A minibinder against a GH18 domain-containing protein from Acrobeloides nanus

The starting design is a 69-residue minibinder that meets its target, a GH18 domain-containing protein from Acrobeloides nanus, with one helix and one strand. The helix lies across a helical patch of the target, while the strand pairs with a target strand, backbone to backbone. All structures and binding effects described here come from prediction rather than measurement.

Target sequence, possibly one domain of the protein: MALYVDYINVMTYEFHNFAQQNYTGFNSPLFGRKDDYPNETTSNIKDAVQYYVDNGMRKDQIIVGFPTFGRGWTLLSENDTGVHAPCIGKSNGTRYFGWGGGATYADICDMLSKGARRVFDNEAKVPYLVLGKQWFSYDDEESYQIKVYLFLHINSIGFSSIG

Starting binder sequence: MTKEEKVEAVMKELLIFLKAEEQYQKNAGRPSDESEIKLRIRVTDDYYIVELEGPGGLSARLRLPKKDD

The two are predicted to dock like this:
């Protein structure tokens, strides 16, 4: 594979969305979480990139995509809002993402300005927000900074040497 | 450059792309596409060449020394 491919674009997002599952999850998690279900332990950026490296791609052949959009769900209950929280379906349509199930960065900022609660997950290194029964996984300055740091300075992103 | 300064340089460009997309969405008033900021890092003897590509044809290229201060 690597001998015949100059570069690949890895879509390092859509790891979890409302079409796949009726519980919350991250769109673009950097690392796995200890609570990952057995079939989802590699649904994260680090493991996805590692897969290509293990199959002969050099890091300089891999282009990673950081999403500017989030993915969202409607929670079953406002009292259960964490990762894996039960959901009744996709998130409501937003101003810039009218079919629902997603939100642009502008939509995320708008919801935060209206009092959405931000939670940063220290395992996956990405935030989510909660506004009533609306739950969104997204990226922001903090999560982008951590991702950039990893790709720029941790030579072994996608290798086992990342702690 | 320190490791932190190198990250800050990349982030400065990335945040410009993010802000530009936000402004475009507000001005256009239409549903957005699923968009991404692409990152590619090439390595030379003395430098990392960091290439960013954003929505709307935005791009940036940075040359960062491999040696940390």
């Amino acid at each position: 594979m690597a001998l015949y491919v100059d570069y690949i674009n890895v879509m390092t997002y859509e790891f979890h969305n409302f079409a796949q599952q009726n519980y919350t999850g991250f769109n673009s998690p950097l690392f796995g979480r200890k609570d990952d279900y057995p079939n989802e332990t590699t649904s994260n950026i680090k493991d996805a990139v590692q897969y290509y490296v293990d199959n002969g791609m050099r890091k300089d052949q891999i282009i990673v995509g950081f999403p500017t959009f989030g993915r969202g769900w409607t929670l079953l209950s406002e009292n259960d809002t964490g990762v894996h929280a039960p959901c009744i379906g996709k998130s409501n349509g937003t101003r810039y993402f009218g079919w629902g199930g997603g939100a642009t960065y502008a939509d995320i900022c708008d919801m935060l300005s209206k009092g959405a609660r931000r939670v940063f997950d220290n395992e996956a290194k990405v935030p989510y927000l909660v506004l009533g029964k609306q739950w969104f996984s997204y990226d922001d300055e903090e999560s982008y900074q951590i991702k950039v740091y990893l790709f720029l300075h941790i030579n072994s992103i996608g290798f086992s040497s990342i702690g | 450059m320190t490791k932190e300064e190198k990250v800050e340089a990349v982030m400065k460009e990335l945040l410009i792309f993010l802000k530009a997309e936000e402004q475009y969405q507000k001005n256009a008033g239409r549903p957005s596409d699923e968009s991404e900021i692409k990152l590619r890092i090439r390595v030379t003897d003395d430098y990392y060449i960091v290439e960013l590509e954003g929505p709307g044809g935005l791009s940036a290229r940075l040359r960062l020394p491999k040696k940390d201060d």

Target residues are marked as such, and all others belong to the binder. On the binder's first helix, Val7, Val10, Met11, Leu14 and Leu18 cover a largely nonpolar surface that includes target Tyr144, Val148 and Tyr149. Farther along, Glu21 and Gln25 hydrogen-bond to target Thr68 and Thr104, respectively. Ser35, in a loop, and Ile37 and Leu39, in the first strand, form backbone hydrogen bonds with target Thr68, Phe66 and Val64, in that order.

What does Ser35→Thr do in the loop leading into the strand?

Result: The variant ranks lower and is dropped. Threonine keeps the backbone hydrogen bonds to target Thr68, while distant Tyr48 loses touch with target Leu152. Its branched side chain may suit the loop's shape less well, but the local contacts offer no explanation.

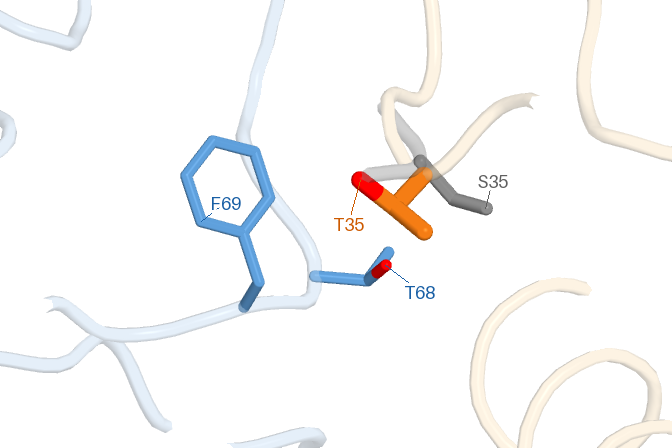
Ser35→Thr beside target Thr68 and Phe69, with the old side chain in gray, the new one in orange and target residues in blue. Throughout, dashed lines are the polar contacts of just the one model drawn; the discussion ignores those that don't recur across predictions.

How does the starting design respond to Lys38→Gln in the first strand?

Result: It ranks far lower, and no reliable binding arrangement emerges. Lys38 lies against target Ile63. Glutamine is shorter and uncharged, but without a trustworthy structure it is unclear whether either difference matters.

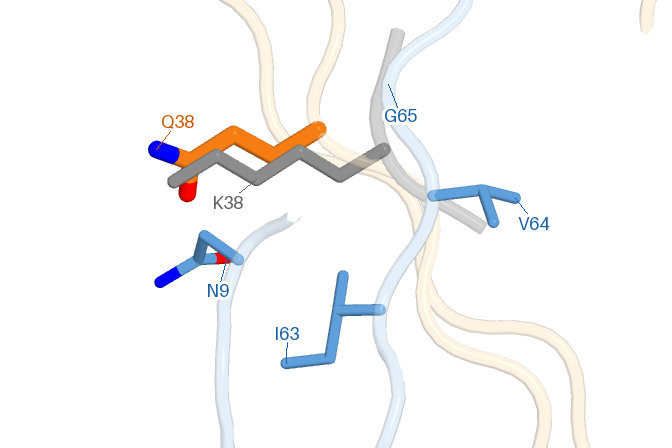
Lys38→Gln, laid onto the earlier design's pose, near target Asn9, Ile63, Val64 and Gly65.

What happens when Lys6→Arg and Val7→Ile in the helix accompany Leu39→Ile in the strand?

Result: The modelled interface deteriorates sharply. Ile7 still meets target Tyr149, but Arg6 only grazes target His153, and Lys3 loses its hydrogen bond to that residue. Leu39 nestled among target Val64, Phe66 and Phe151, whereas isoleucine keeps the backbone bond but packs only against Phe66. Branching nearer the backbone may fill this space poorly, although the three effects cannot be separated.

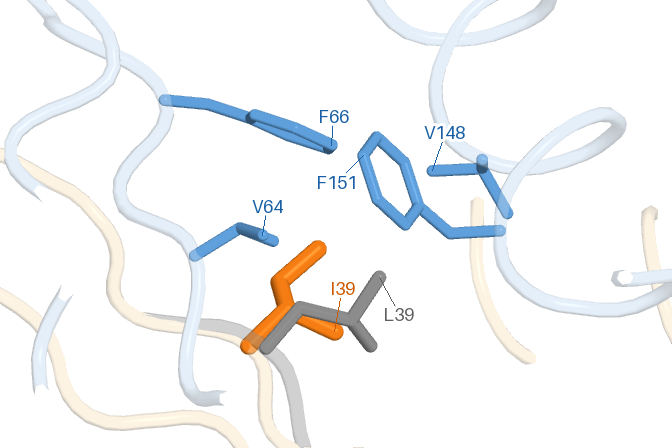
Leu39→Ile with target Val64, Phe66, Val148 and Phe151.

Can the helix take an aromatic ring through Glu21→Tyr?

Result: The substitution is predicted to be very damaging, leaving the binder's placement uncertain. Glutamate rests against target Thr68 and hydrogen-bonds to it. Tyrosine can also form hydrogen bonds, but its rigid ring may be unable to put a polar group in the same spot.

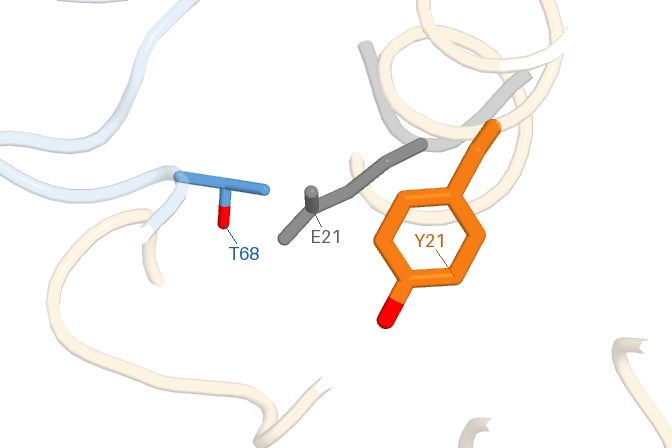
Glu21→Tyr, laid onto the earlier design's pose, beside target Thr68.

What follows from Leu18→Ile in the helix, with Ile37→Thr and Arg40→Glu in the strand?

Result: Predicted binding is greatly reduced, and no dependable complex is found. In the starting design, Leu18 touches target Thr68, Tyr105 and Tyr144, Ile37 touches target Thr68, and Arg40 touches target Ile63. The trial reshapes one nonpolar side chain, makes another polar and reverses a charge, and any of these could be responsible.

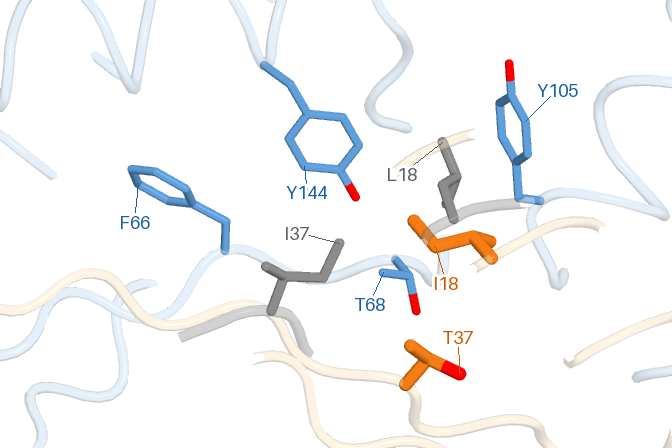
Leu18→Ile and Ile37→Thr among target Phe66, Thr68, Tyr105 and Tyr144.

How do Val7→Ile and Met11→Ile in the helix fare with Asp68→Glu near the binder's end?

Result: The combination is far inferior by the score. Ile7 adds a contact with target Leu152, but Ile11 gives up methionine's contact with target Glu141, and Glu68 finds no lasting partner where aspartate brushed target His153. Lys3's hydrogen bond and Lys6's packing, both with that histidine, also disappear. Two bulky, branched isoleucines may alter how the helix sits.

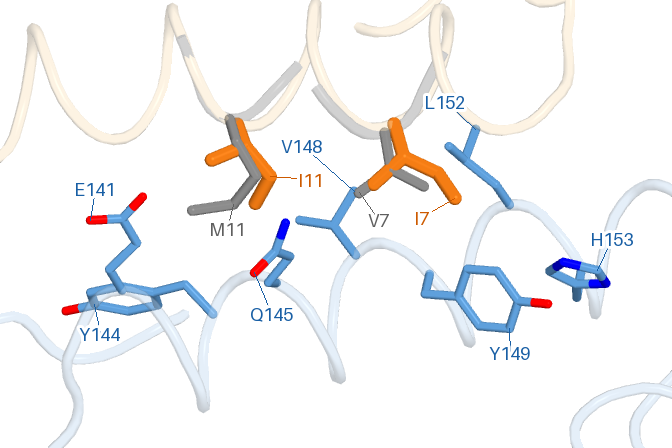
Met11→Ile and Val7→Ile facing target Glu141, Tyr144, Gln145, Val148, Tyr149, Leu152 and His153.

What comes of Lys3→Gln at the start of the helix, together with Lys38→Arg and Arg40→Ile?

Result: This variant ranks much lower, with no credible docking. Lys3 had packed against target His153 and bonded to it through the backbone, while Lys38 and Arg40 both lay against target Ile63. Two positive charges are removed, but the cause cannot be assigned to any one position.

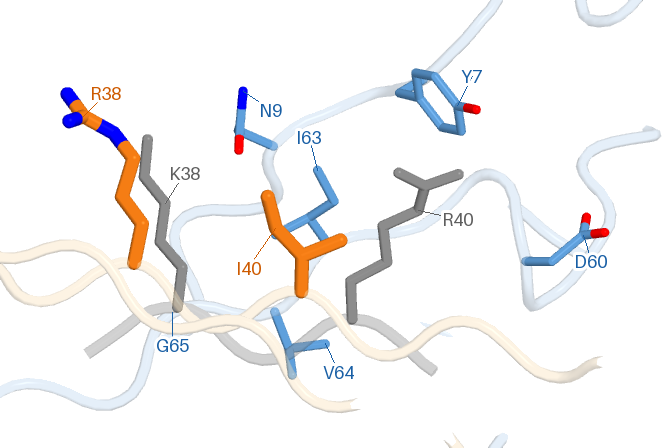
Lys38→Arg and Arg40→Ile, laid onto the earlier design's pose, near target Tyr7, Asp60 and Ile63.

Does shortening a loop side chain through Glu34→Asp matter?

Result: Predicted binding is sharply reduced, and the binder's position becomes uncertain. Glu34 touches target Phe69 and Phe97 and forms a salt bridge, a pairing of opposite charges, with target Arg71. It also lies near the like charge of target Glu14. Aspartate keeps the charge with less reach, but these contacts do not establish why the effect is so large.

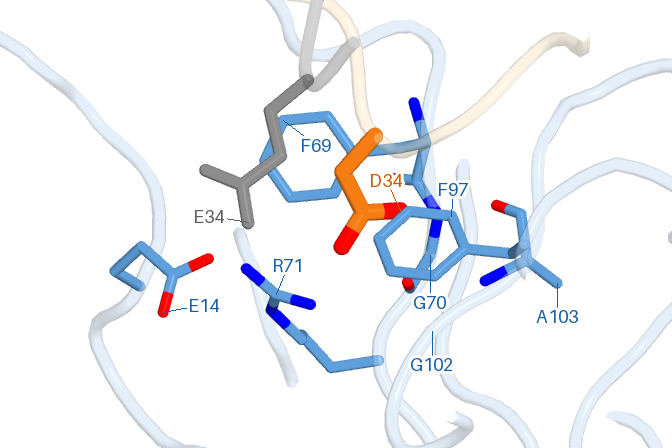
Glu34→Asp, laid onto the earlier design's pose, near target Glu14, Phe69, Arg71 and Phe97.

What does Leu15→Arg do in the middle of the helix?

Result: The modelled interface improves, and this becomes the best design so far. Leucine presented a nonpolar side chain to the acidic target Glu141. Arginine keeps that contact and adds a salt bridge, which probably explains the gain. Elsewhere, Lys26 reaches target Tyr96, while Met11 loses target Val148, Leu14 loosens from target Tyr144, and Glu34 leaves target Phe97.

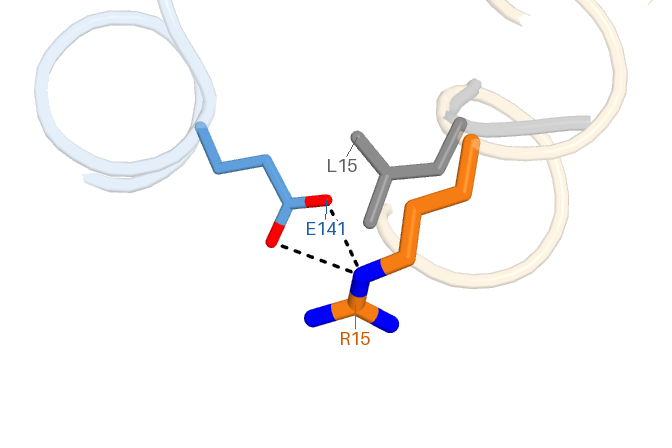
Leu15→Arg beside target Glu141.

With Arg15 in place, what is the effect of Ile37→Phe?

Result: Predicted binding is essentially unchanged, so the substitution is tolerated but not kept. Phenylalanine preserves the backbone bond to target Phe66 and the packing against target Thr68, and also reaches target Tyr144. Glu22 picks up target Tyr105 and Cys109. There seems to be room for a ring here, yet more contacts do not necessarily make a better design.

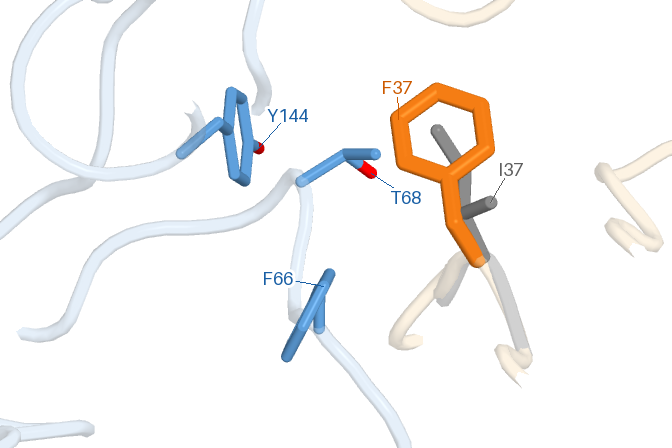
Ile37→Phe with target Phe66, Thr68 and Tyr144.

How does the Arg15 design take Lys3→Asp, combined with Asp33→Asn and Glu34→Asp in the loop?

Result: It ranks lower. Asp3 only skims target Tyr149 and loses lysine's contacts with target His153, while Asn33 no longer rests against target Phe97. Asp34 retains glutamate's contacts, including the salt bridge to target Arg71, so aspartate can span that gap. The losses at positions 3 and 33 are plausible causes, though neither is isolated.

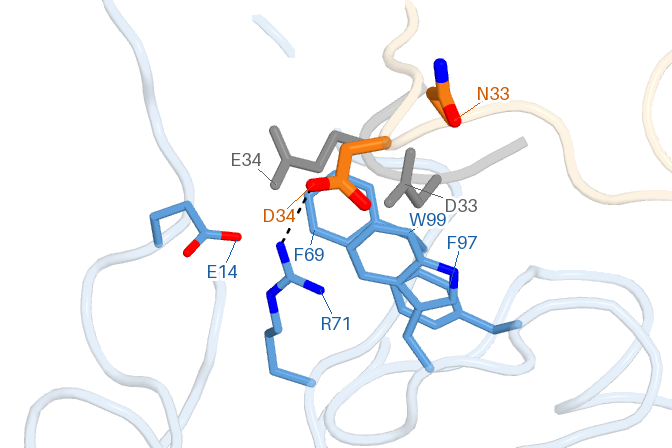
Glu34→Asp and Asp33→Asn near target Glu14, Phe69, Arg71 and Phe97.

What does Lys38→Gln do on its own now that Arg15 is present?

Result: The variant is inferior by the score to the best design so far. This time a complex can be modelled, and glutamine lies against target Ile63 as lysine did. Glu34, however, moves away from target Glu14, Phe69 and Arg71. Lysine is preferred in both backgrounds, perhaps for its length or charge, though the local contact does not show why.

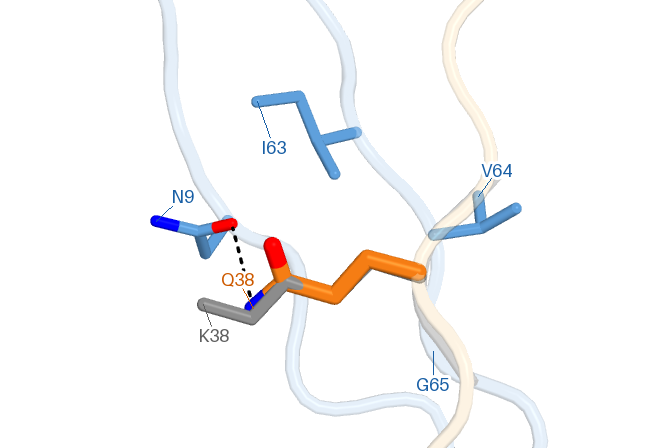
Lys38→Gln near target Asn9, Ile63, Val64 and Gly65.

Does removing a charge from the strand with Glu36→Gln change anything?

Result: Predicted binding is reduced. Glutamine still packs against target Tyr13 and hydrogen-bonds to it, but a neutral amide may be a weaker partner for the hydroxyl than a carboxylate. Glu34 again loses its contacts, while Glu21 re-engages target Thr68 and Lys26 touches target Ala106. The design with Arg15 alone remains the best so far.

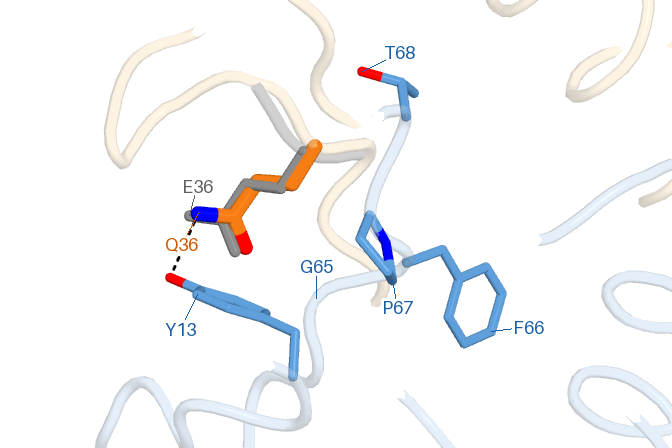
Glu36→Gln with target Tyr13, Phe66, Pro67 and Thr68.

What happens with Lys6→Leu and Met11→Phe in the helix, plus Tyr48→Glu in the second strand?

Result: The set is predicted to be highly damaging. Leu6 contacts target Leu152 in place of His153, and Phe11 keeps target Glu141 and Gln145 but loses Tyr144. Glu48 trades tyrosine's contact with target Ser156 for a salt bridge to target Lys59. Flexible methionine may fit better than a rigid ring, and the new charge pair does not rescue the combination.

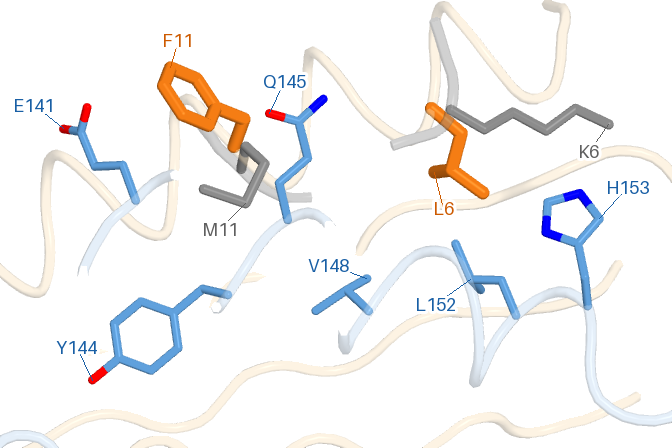
Met11→Phe and Lys6→Leu facing target Glu141, Tyr144, Gln145, Leu152 and His153.

How do Lys6→Arg and Leu14→Ile in the helix work with Ser35→Pro in the loop?

Result: The variant ranks higher, and all three substitutions join Arg15 in the best design so far. Arg6 stays against target His153, and Ile14 packs against target Tyr144, which leucine was only grazing. Pro35 preserves the backbone bonding to target Thr68 and adds contact with target Phe69. Its ring may hold the loop in a suitable shape, but no single substitution can be credited. Glu21 regains target Thr68, while Glu34 loses its contacts, so its salt bridge appears dispensable in this design.

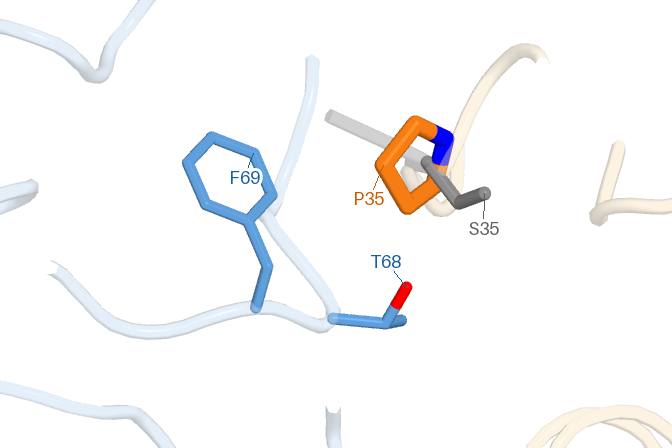
Ser35→Pro beside target Thr68 and Phe69.

From this design, what follows from Met11→Ile, Ile37→Val and Leu39→Ile?

Result: The modelled interface deteriorates markedly. The strand's backbone bonds survive, but Val37 no longer packs against target Thr68, and Ile39 again loses side-chain contact with target Val64 and Phe151. Ile11 again misses target Glu141. Arg6 gains a hydrogen bond to target His153 as Lys3 loses one, and Arg15 and Glu21 lose packing. The pattern suggests that strand pairing needs well-fitted side chains around it.

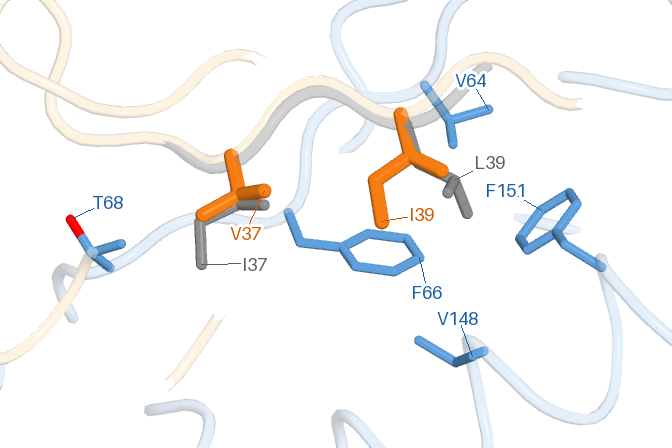
Leu39→Ile and Ile37→Val among target Val64, Phe66, Thr68 and Phe151.

Can a small polar side chain serve in the helix, through Glu21→Ser?

Result: The design ranks far lower, and the substitution is discarded. Glutamate packed against target Thr68 and hydrogen-bonded to it, whereas serine hardly reaches it. Together with the tyrosine trial, this suggests that the position needs glutamate's combination of reach, flexibility and possibly charge.

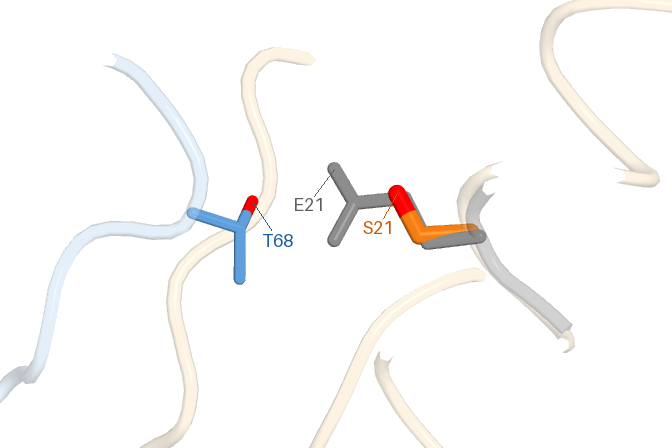
Glu21→Ser beside target Thr68.

The best design overall carries Lys6→Arg, Leu14→Ile, Leu15→Arg and Ser35→Pro. It ranks far higher than the starting design, and its interface is predicted with confidence.

Final binder sequence: MTKEERVEAVMKEIRIFLKAEEQYQKNAGRPSDEPEIKLRIRVTDDYYIVELEGPGGLSARLRLPKKDD

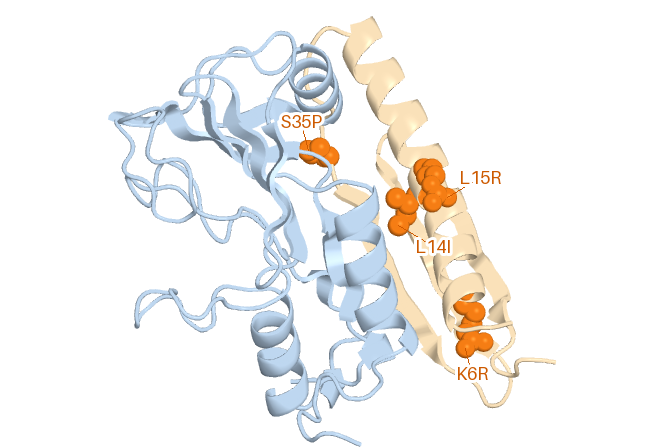
The final complex, with the target in pale blue, the binder in pale orange and side chains that differ from the start as orange spheres.

For this target, the predictions favor a binder that pairs a strand with target Val64, Phe66 and Thr68 and lays a helix over the neighboring nonpolar surface. On the helix, they favor flexible methionine at 11 and a positive side chain at 15, opposite target Glu141, the one gain traced to a single substitution. Ile14 and Leu18 cover target Tyr144, Lys3 and Arg6 meet target His153, and position 21 prefers glutamate to reach target Thr68.

Along the strand and its approach, the favored design has proline at 35 against target Phe69, glutamate at 36 for target Tyr13, and lysine at 38 over target Ile63. Position 37 accepts a sizeable nonpolar side chain, either isoleucine or phenylalanine, while leucine at 39 fills the space by target Val64, Phe66 and Phe151.

The predictions argue against serine or tyrosine at 21, threonine at 35, aspartate at 34, and glutamine at 36 or 38. Isoleucine at 11 or 39, phenylalanine at 11, smaller side chains at 37 and replacements of Lys3 also look unfavorable, although these were tried only alongside other substitutions.